The target is a YpoC-like domain-containing protein from Bacillaceae.

Target sequence: MSTEHEAWYDQWKAEKAQLIEYFNTKQYKETKPTMSTYTQLFITKLCELNKHDHSEINIKELDTLEYKPINIAERIQYVQDNLTQYHAFIQLDALYDELIKLYAKASILRGQLD

Starting minibinder: NEEEEEEFVKELDKLSSDEAIELRDLFAVLEEARKSGNYDEVEEYTKGASPSVRELFIKFYRRRMAQ

The two are predicted to dock like this:
């Protein structure tokens, strides 16, 4: 049986190709809707991983989560403040890779320890 | 034990995201095998896994079965 992927991670990978094209052709303003949407999706999925209510979460509250990327509040703040910057895209991409690993870790540990 | 869990977490953190997903899926197959009593699929998936994933799974799978 094929393994199930987290749909949100596949969605990010699909959108990443278009963002790369926009950055390569210097269409920075065109990146803003996707960068904004996927930053919010990241926050939502990070909260879901931690069984936290994701509506209107304070960015500083992200640092209190059990499963989280290092320096998450600072990193999310940077992305939100720089939605059209290439370095913010690189940061968000790194955060998605870190989040899928956290999902895998939580699944293994919760399943094998409980 | 806590030392084994800390070691596992450190090794898991070294995996790529694709490898971590692969490892998660292998443990999911193991969990289904524990419920059914049929471990054939675990053995097949372990043989097909990436070397790093297979090594880490075998190392910690054997320890979990002994508990």
């Amino acid at each position: 049986m094929s393994t199930e992927h987290e749909a949100w991670y596949d969605q990010w990978k699909a959108e990443k190709a278009q963002l790369i094209e926009y950055f390569n052709t210097k269409q920075y303003k065109e990146t803003k809707p996707t960068m904004s949407t996927y930053t919010q999706l990241f926050i939502t999925k990070l909260c879901e991983l931690n069984k936290h209510d994701h509506s209107e979460i304070n960015i500083k509250e992200l640092d209190t989560l059990e499963y989280k990327p290092i320096n998450i509040a600072e990193r999310i703040q940077y992305v939100q403040d720089n939605l059209t910057q290439y370095h913010a895209f690189i940061q968000l991409d790194a955060l998605y890779d870190e989040l899928i690993k956290l999902y895998a870790k939580a699944s293994i540990l919760r399943g094998q320890l409980d | 034990n806590e030392e084994e869990e800390e070691e596992f977490v450190k090794e898991l953190d070294k995996l790529s995201s694709d490898e971590a997903i692969e490892l998660r899926d292998l443990f999911a197959v193991l969990e289904e095998a524990r419920k059914s009593g049929n471990y054939d699929e675990v053995e097949e998936y372990t043989k097909g896994a990436s070397p790093s994933v297979r090594e880490l799974f075998i190392k910690f799978y054997r320890r979990r079965m002994a508990q």

Every structure and outcome here is computed, and none is measured.

Binder A20, in helix 2, rests against target K101, while binder R64, in helix 4, grazes target Q112 and L113. Is the A20→R + R64→L variant predicted to be the better binder here?

Prediction: No, far worse, so the starting design remains the current lead. No reliable binding arrangement emerges. Arginine may crowd position 20, but this step cannot separate the changes.

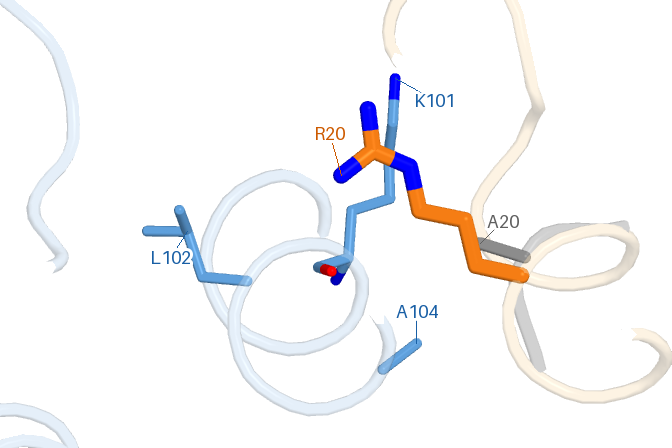
A20→R overlaid on the earlier pose near target K101, L102 and A104, with the old side chain gray, the new one orange and target residues blue. These views use one predicted model apiece and draw its polar contacts as dashes; the text goes by what most predictions agree on, which may be fewer bonds.

Next to binder A20 and its contact with target K101, binder I21 lies against target H5 and I100. Is A20→S + I21→A a gain or a loss for binding?

Prediction: Seemingly a loss, and neither change is kept. The binder's placement becomes uncertain, perhaps because the pair removes nonpolar surface from helix 2.

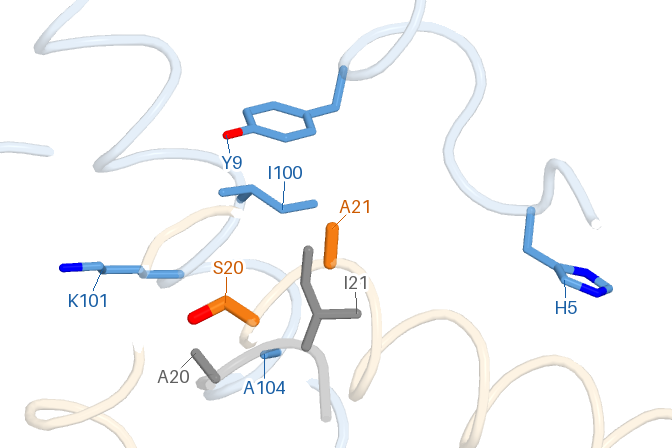
A20→S + I21→A near target H5, Y9, I100, K101 and A104.

I21→V shortens the binder side chain that meets target H5 and I100. Might this variant be expected to bind more poorly?

Prediction: No; it should bind better, and it becomes the current lead. V21 keeps only the H5 contact, but binder L12 now reaches target I108 and binder S17 hydrogen-bonds to target D97. A smaller, still nonpolar branch may let the helices settle more favorably.

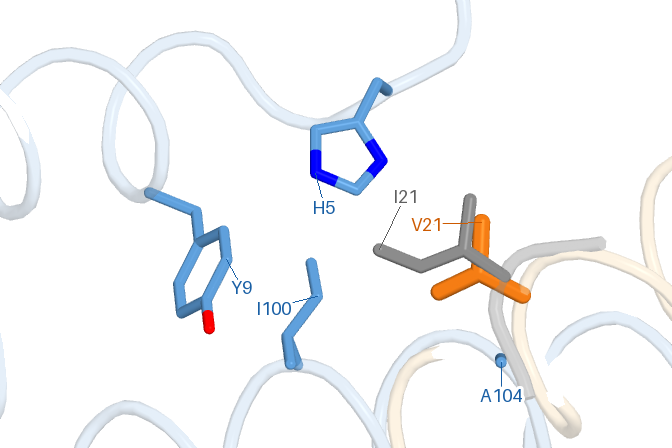
I21→V near target H5, Y9, I100 and A104.

Binder L15, in a loop, hydrogen-bonds through its backbone to target K101. Does L15→F weaken the interaction?

Prediction: Yes, the modelled interaction weakens, so leucine stays. The backbone bond survives and binder V9, A20 and V21 gain contacts, while binder L12 loses target I108. These shifts do not clearly explain the decline.

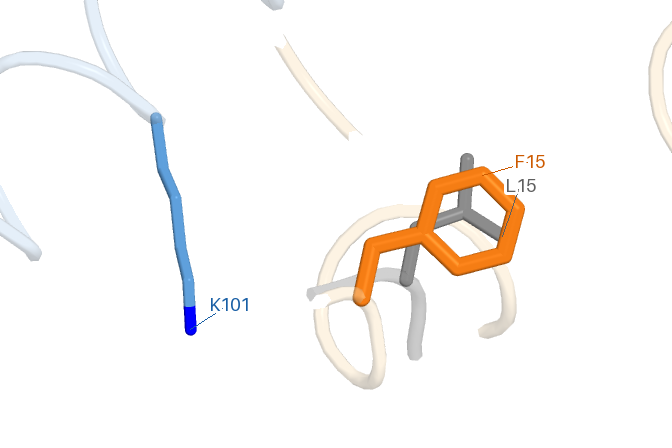
L15→F beside target K101.

Binder V21 touches target H5. Is the V21→D variant predicted to be the better binder?

Prediction: No, far worse, and valine stays. No dependable pose is found. Aspartate is close to valine in size, so the likely cost is partly burying a charge.

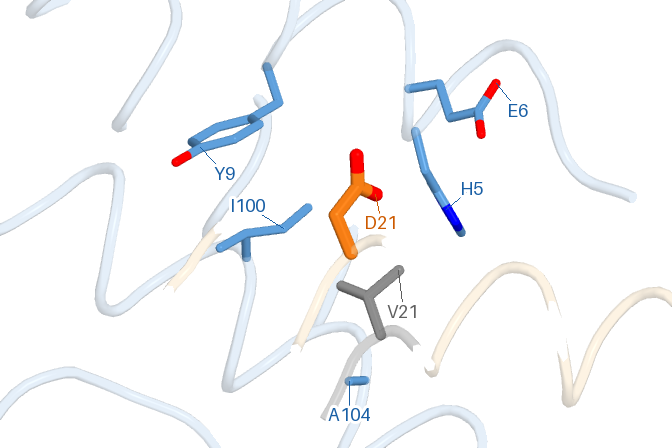
V21→D near target H5, E6, Y9, I100 and A104.

Binder R34, late in helix 2, only brushes target Q112 in the current lead. Would you call R34→H a gain or a loss?

Prediction: Seemingly neither; a wash, and it is not adopted. H34 makes no lasting target contact, suggesting that this position contributes little.

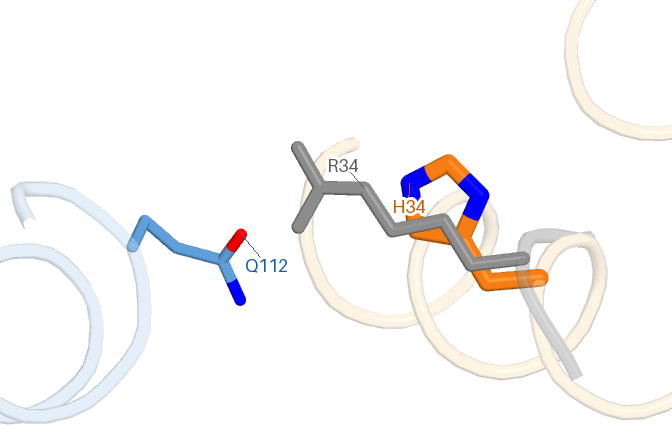
R34→H beside target Q112.

Binder F27, in helix 2, lies against target I108 and Q112. Might the F27→Y variant be expected to bind more poorly?

Prediction: No; binding should be similar, and the current lead stands. Tyrosine keeps the same partners, so there appears to be room for its hydroxyl but little use for it.

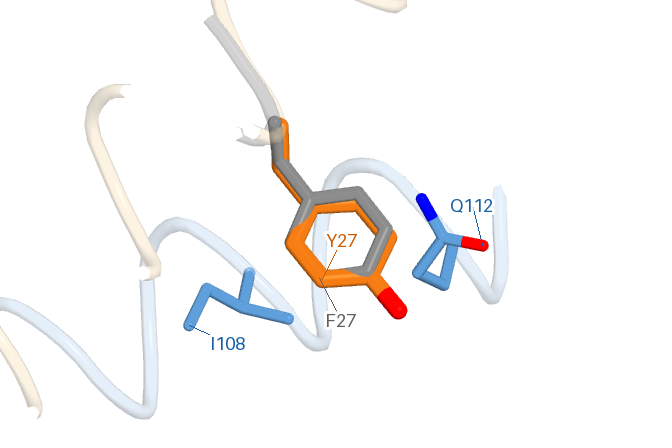
F27→Y with target I108 and Q112.

Binder L12, in helix 1, contacts target K105 and I108. Binder S17, at the start of helix 2, hydrogen-bonds to target D97 and touches K101. Does L12→W + S17→Y weaken the interaction?

Prediction: Yes, the computed interaction weakens, and both are dropped. W12 adds target A104 and K101, including a backbone hydrogen bond to the latter. Y17 touches D97 and K101 without serine's hydrogen bond, and binder D13 loses its salt bridge to target K105. Either bulky ring might disturb these polar pairings.

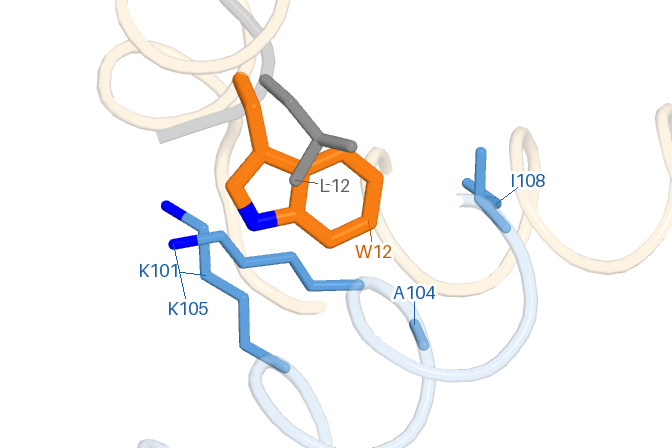
L12→W among target K101, A104, K105 and I108.

F27→H puts a different ring where the binder meets target I108 and Q112. Is this variant predicted to be the better binder?

Prediction: No, far worse, so phenylalanine stays. The binder cannot be placed with confidence. Since tyrosine is tolerated, the site probably needs a larger, more hydrophobic ring than histidine offers.

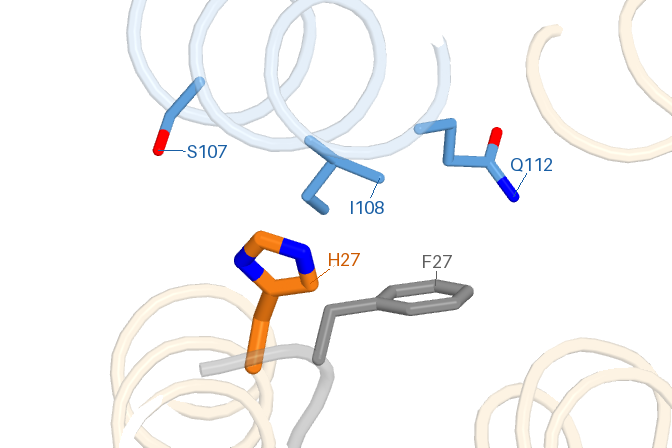
F27→H near target S107, I108 and Q112.

Binder F8, in helix 1, sits against target I108, L109 and L113, and binder V21 against target H5. In your view, is F8→Y + V21→A a gain or a loss?

Prediction: Seemingly a large loss, and both are discarded. The binder shifts: Y8 hydrogen-bonds to the backbone of target A104 and contacts A104, K105 and I108, while A21 meets target Y9 and I100. Binder D13 loses its backbone bond to target K101. The new hydroxyl, the shorter side chain or both may encourage a poorer seating.

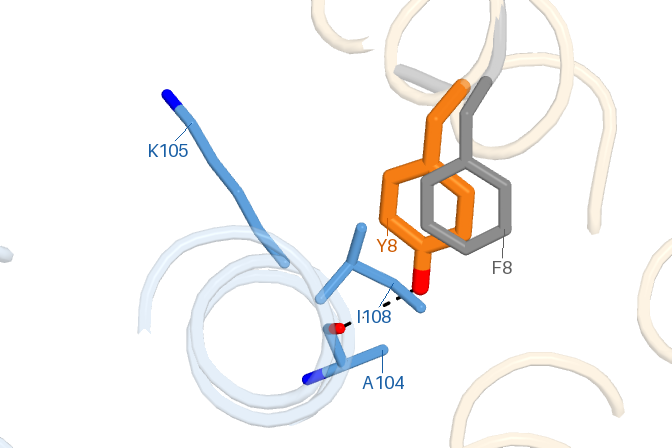
F8→Y near target A104, K105 and I108, with the old binder overlaid on the new pose.

Binder L15 makes its backbone bond to target K101, whereas binder L30, in helix 2, has no persistent target contact. Might L15→V + L30→Y be expected to bind more poorly?

Prediction: Yes, much poorer binding is expected, and both leucines stay. V15 keeps the bond and Y30 finds no steady partner, but binder F8 and V9 lose target L109, and binder L12 loses target I108. Despite new contacts elsewhere, altered packing within the binder may present helix 1 less well.

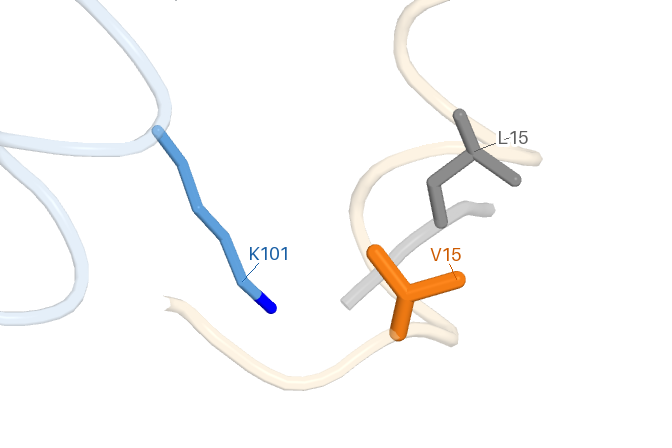
L15→V beside target K101.

Binder L12 rests on target K105 and I108. Does L12→F weaken the interaction?

Prediction: No, the modelled interaction tightens, making this the current lead. F12 keeps those partners and adds target K101 and A104, though binder S17 loses its hydrogen bond to target D97. The ring plausibly fills a nonpolar patch lined partly by the lysines' carbon chains. Tryptophan reaches the same residues, so that earlier loss could reflect its extra bulk or the accompanying S17→Y.

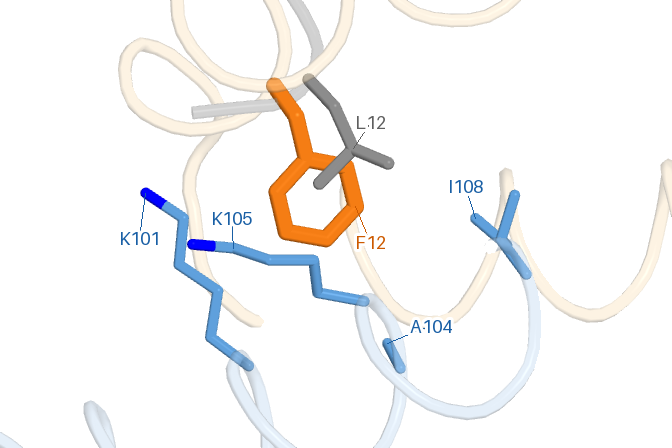
L12→F among target K101, A104, K105 and I108.

Binder S17 now only skims target Y9, D97, I100 and K101. Is the S17→T variant predicted to be the better binder?

Prediction: No, comparable, and the change is not kept. T17 leans on target D97, apparently adding too little to matter.

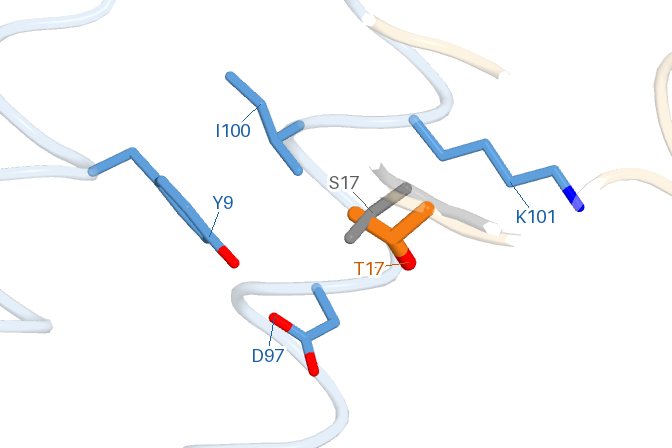
S17→T near target Y9, D97, I100 and K101.

Binder R24, in helix 2, forms a salt bridge with target E6 and lies along A104, S107 and I108. Binder R64 has no stable target contact. Would you judge R24→A + R64→Y a gain or a loss?

Prediction: Seemingly a wash, so both arginines remain. A24 retains target A104 and I108 but gives up E6 and S107, while Y64 reaches target G111 and Q112. The salt bridge may be dispensable, or the tyrosine may offset its loss.

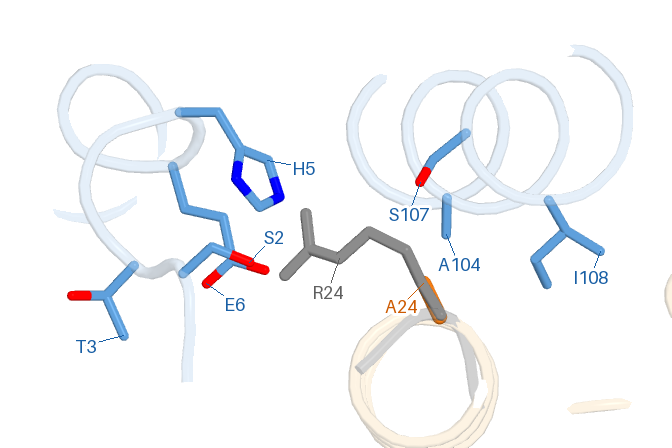
R24→A near target residues including E6, A104, S107 and I108.

Binder A20 sits against target K101 in the current lead. Might the A20→N variant be expected to bind more poorly?

Prediction: Yes, far poorer binding is expected, and alanine stays. N20 still touches K101, but binder F12 loses its contact with that lysine and binder D13 its backbone bond to it. The larger, polar side chain may push K101 away from these partners.

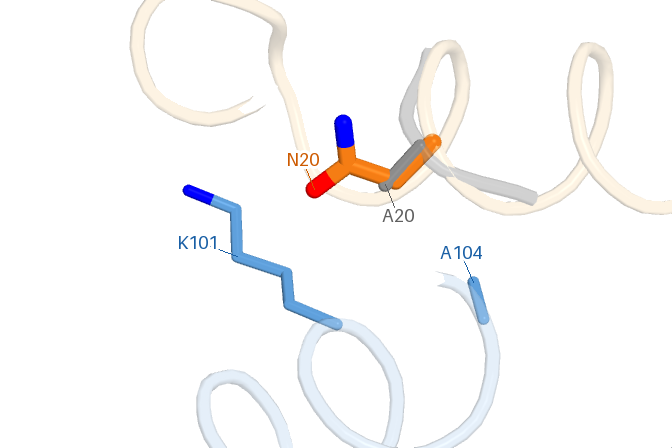
A20→N with target K101 and A104.

A20→R, now on its own, replaces the binder's methyl group beside target K101. Does it weaken the interaction?

Prediction: Yes, the computed interaction weakens sharply, and the change is dropped. No trustworthy pose results. A long, positive side chain probably crowds and repels the lysine, which could also account for the first step.

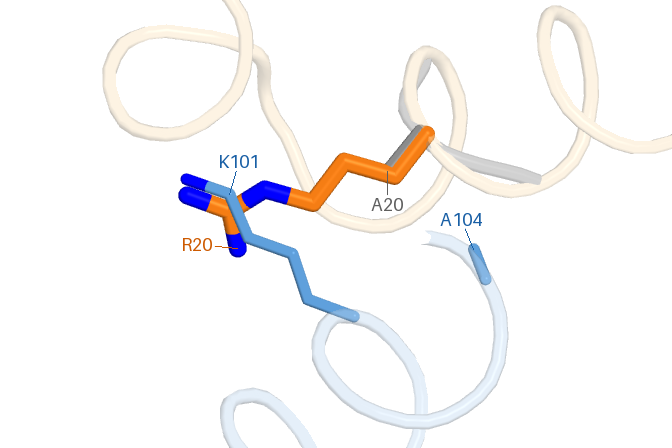
A20→R overlaid on the earlier pose, with target K101 and A104.

Binder S17 lightly brushes target Y9, D97, I100 and K101, while binder E31, farther along helix 2, has no regular target partner. Is the S17→P + E31→K variant predicted to be the better binder?

Prediction: Yes, better, and both changes enter the current lead. P17 nestles against target D97, I100 and K101, and binder F27 trades target L113 for Q112. Proline often suits the start of a helix and supplies a compact nonpolar ring. K31 makes no steady contact, but its charge could still matter, so neither change gets sole credit.

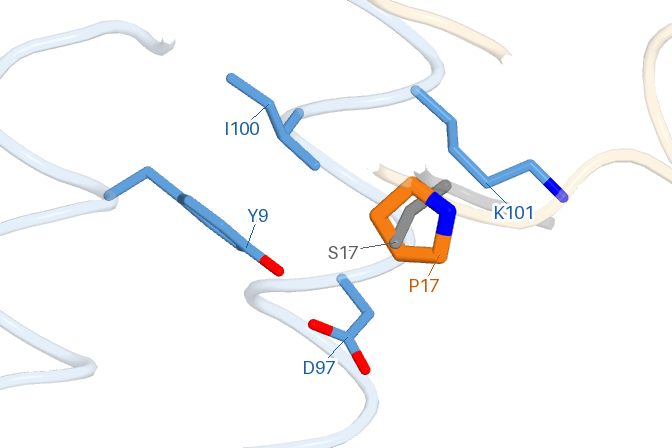
S17→P near target Y9, D97, I100 and K101.

The best design overall carries L12→F + S17→P + I21→V + E31→K. It has a confidently modelled interface and is predicted to bind far better than the starting design.

Final sequence: NEEEEEEFVKEFDKLSPDEAVELRDLFAVLKEARKSGNYDEVEEYTKGASPSVRELFIKFYRRRMAQ

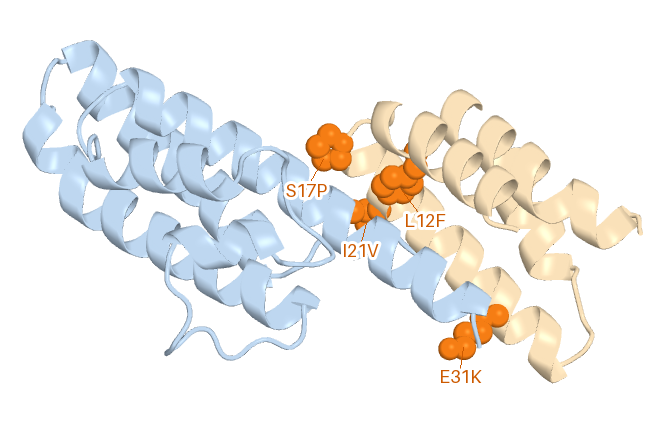
The final complex, with the target pale blue, the binder pale orange and the side chains that differ from the start as orange spheres.

The predictions favor a binder that covers the target helix from D97 to Q112 with nonpolar side chains of well-matched size. Phenylalanines at binder positions 8, 12 and 27 gather around target I108, and tyrosine serves about equally at 27. Near target I100 and K101, compact binder residues fare best: alanine at 20, valine at 21 and, tested only alongside K31, proline at 17.

Polar contacts border this patch. The backbones of binder D13 and L15 hold target K101, and binder D13 and R24 form salt bridges with target K105 and E6 respectively, although R24 may be replaceable.

The predictions disfavor asparagine or arginine at binder position 20, aspartate at 21, histidine at 27 and phenylalanine in place of L15. Serine at 20, alanine at 21, tryptophan at 12, valine at 15 and tyrosine at 8, 17 or 30 also warrant caution, though each appears only in paired changes.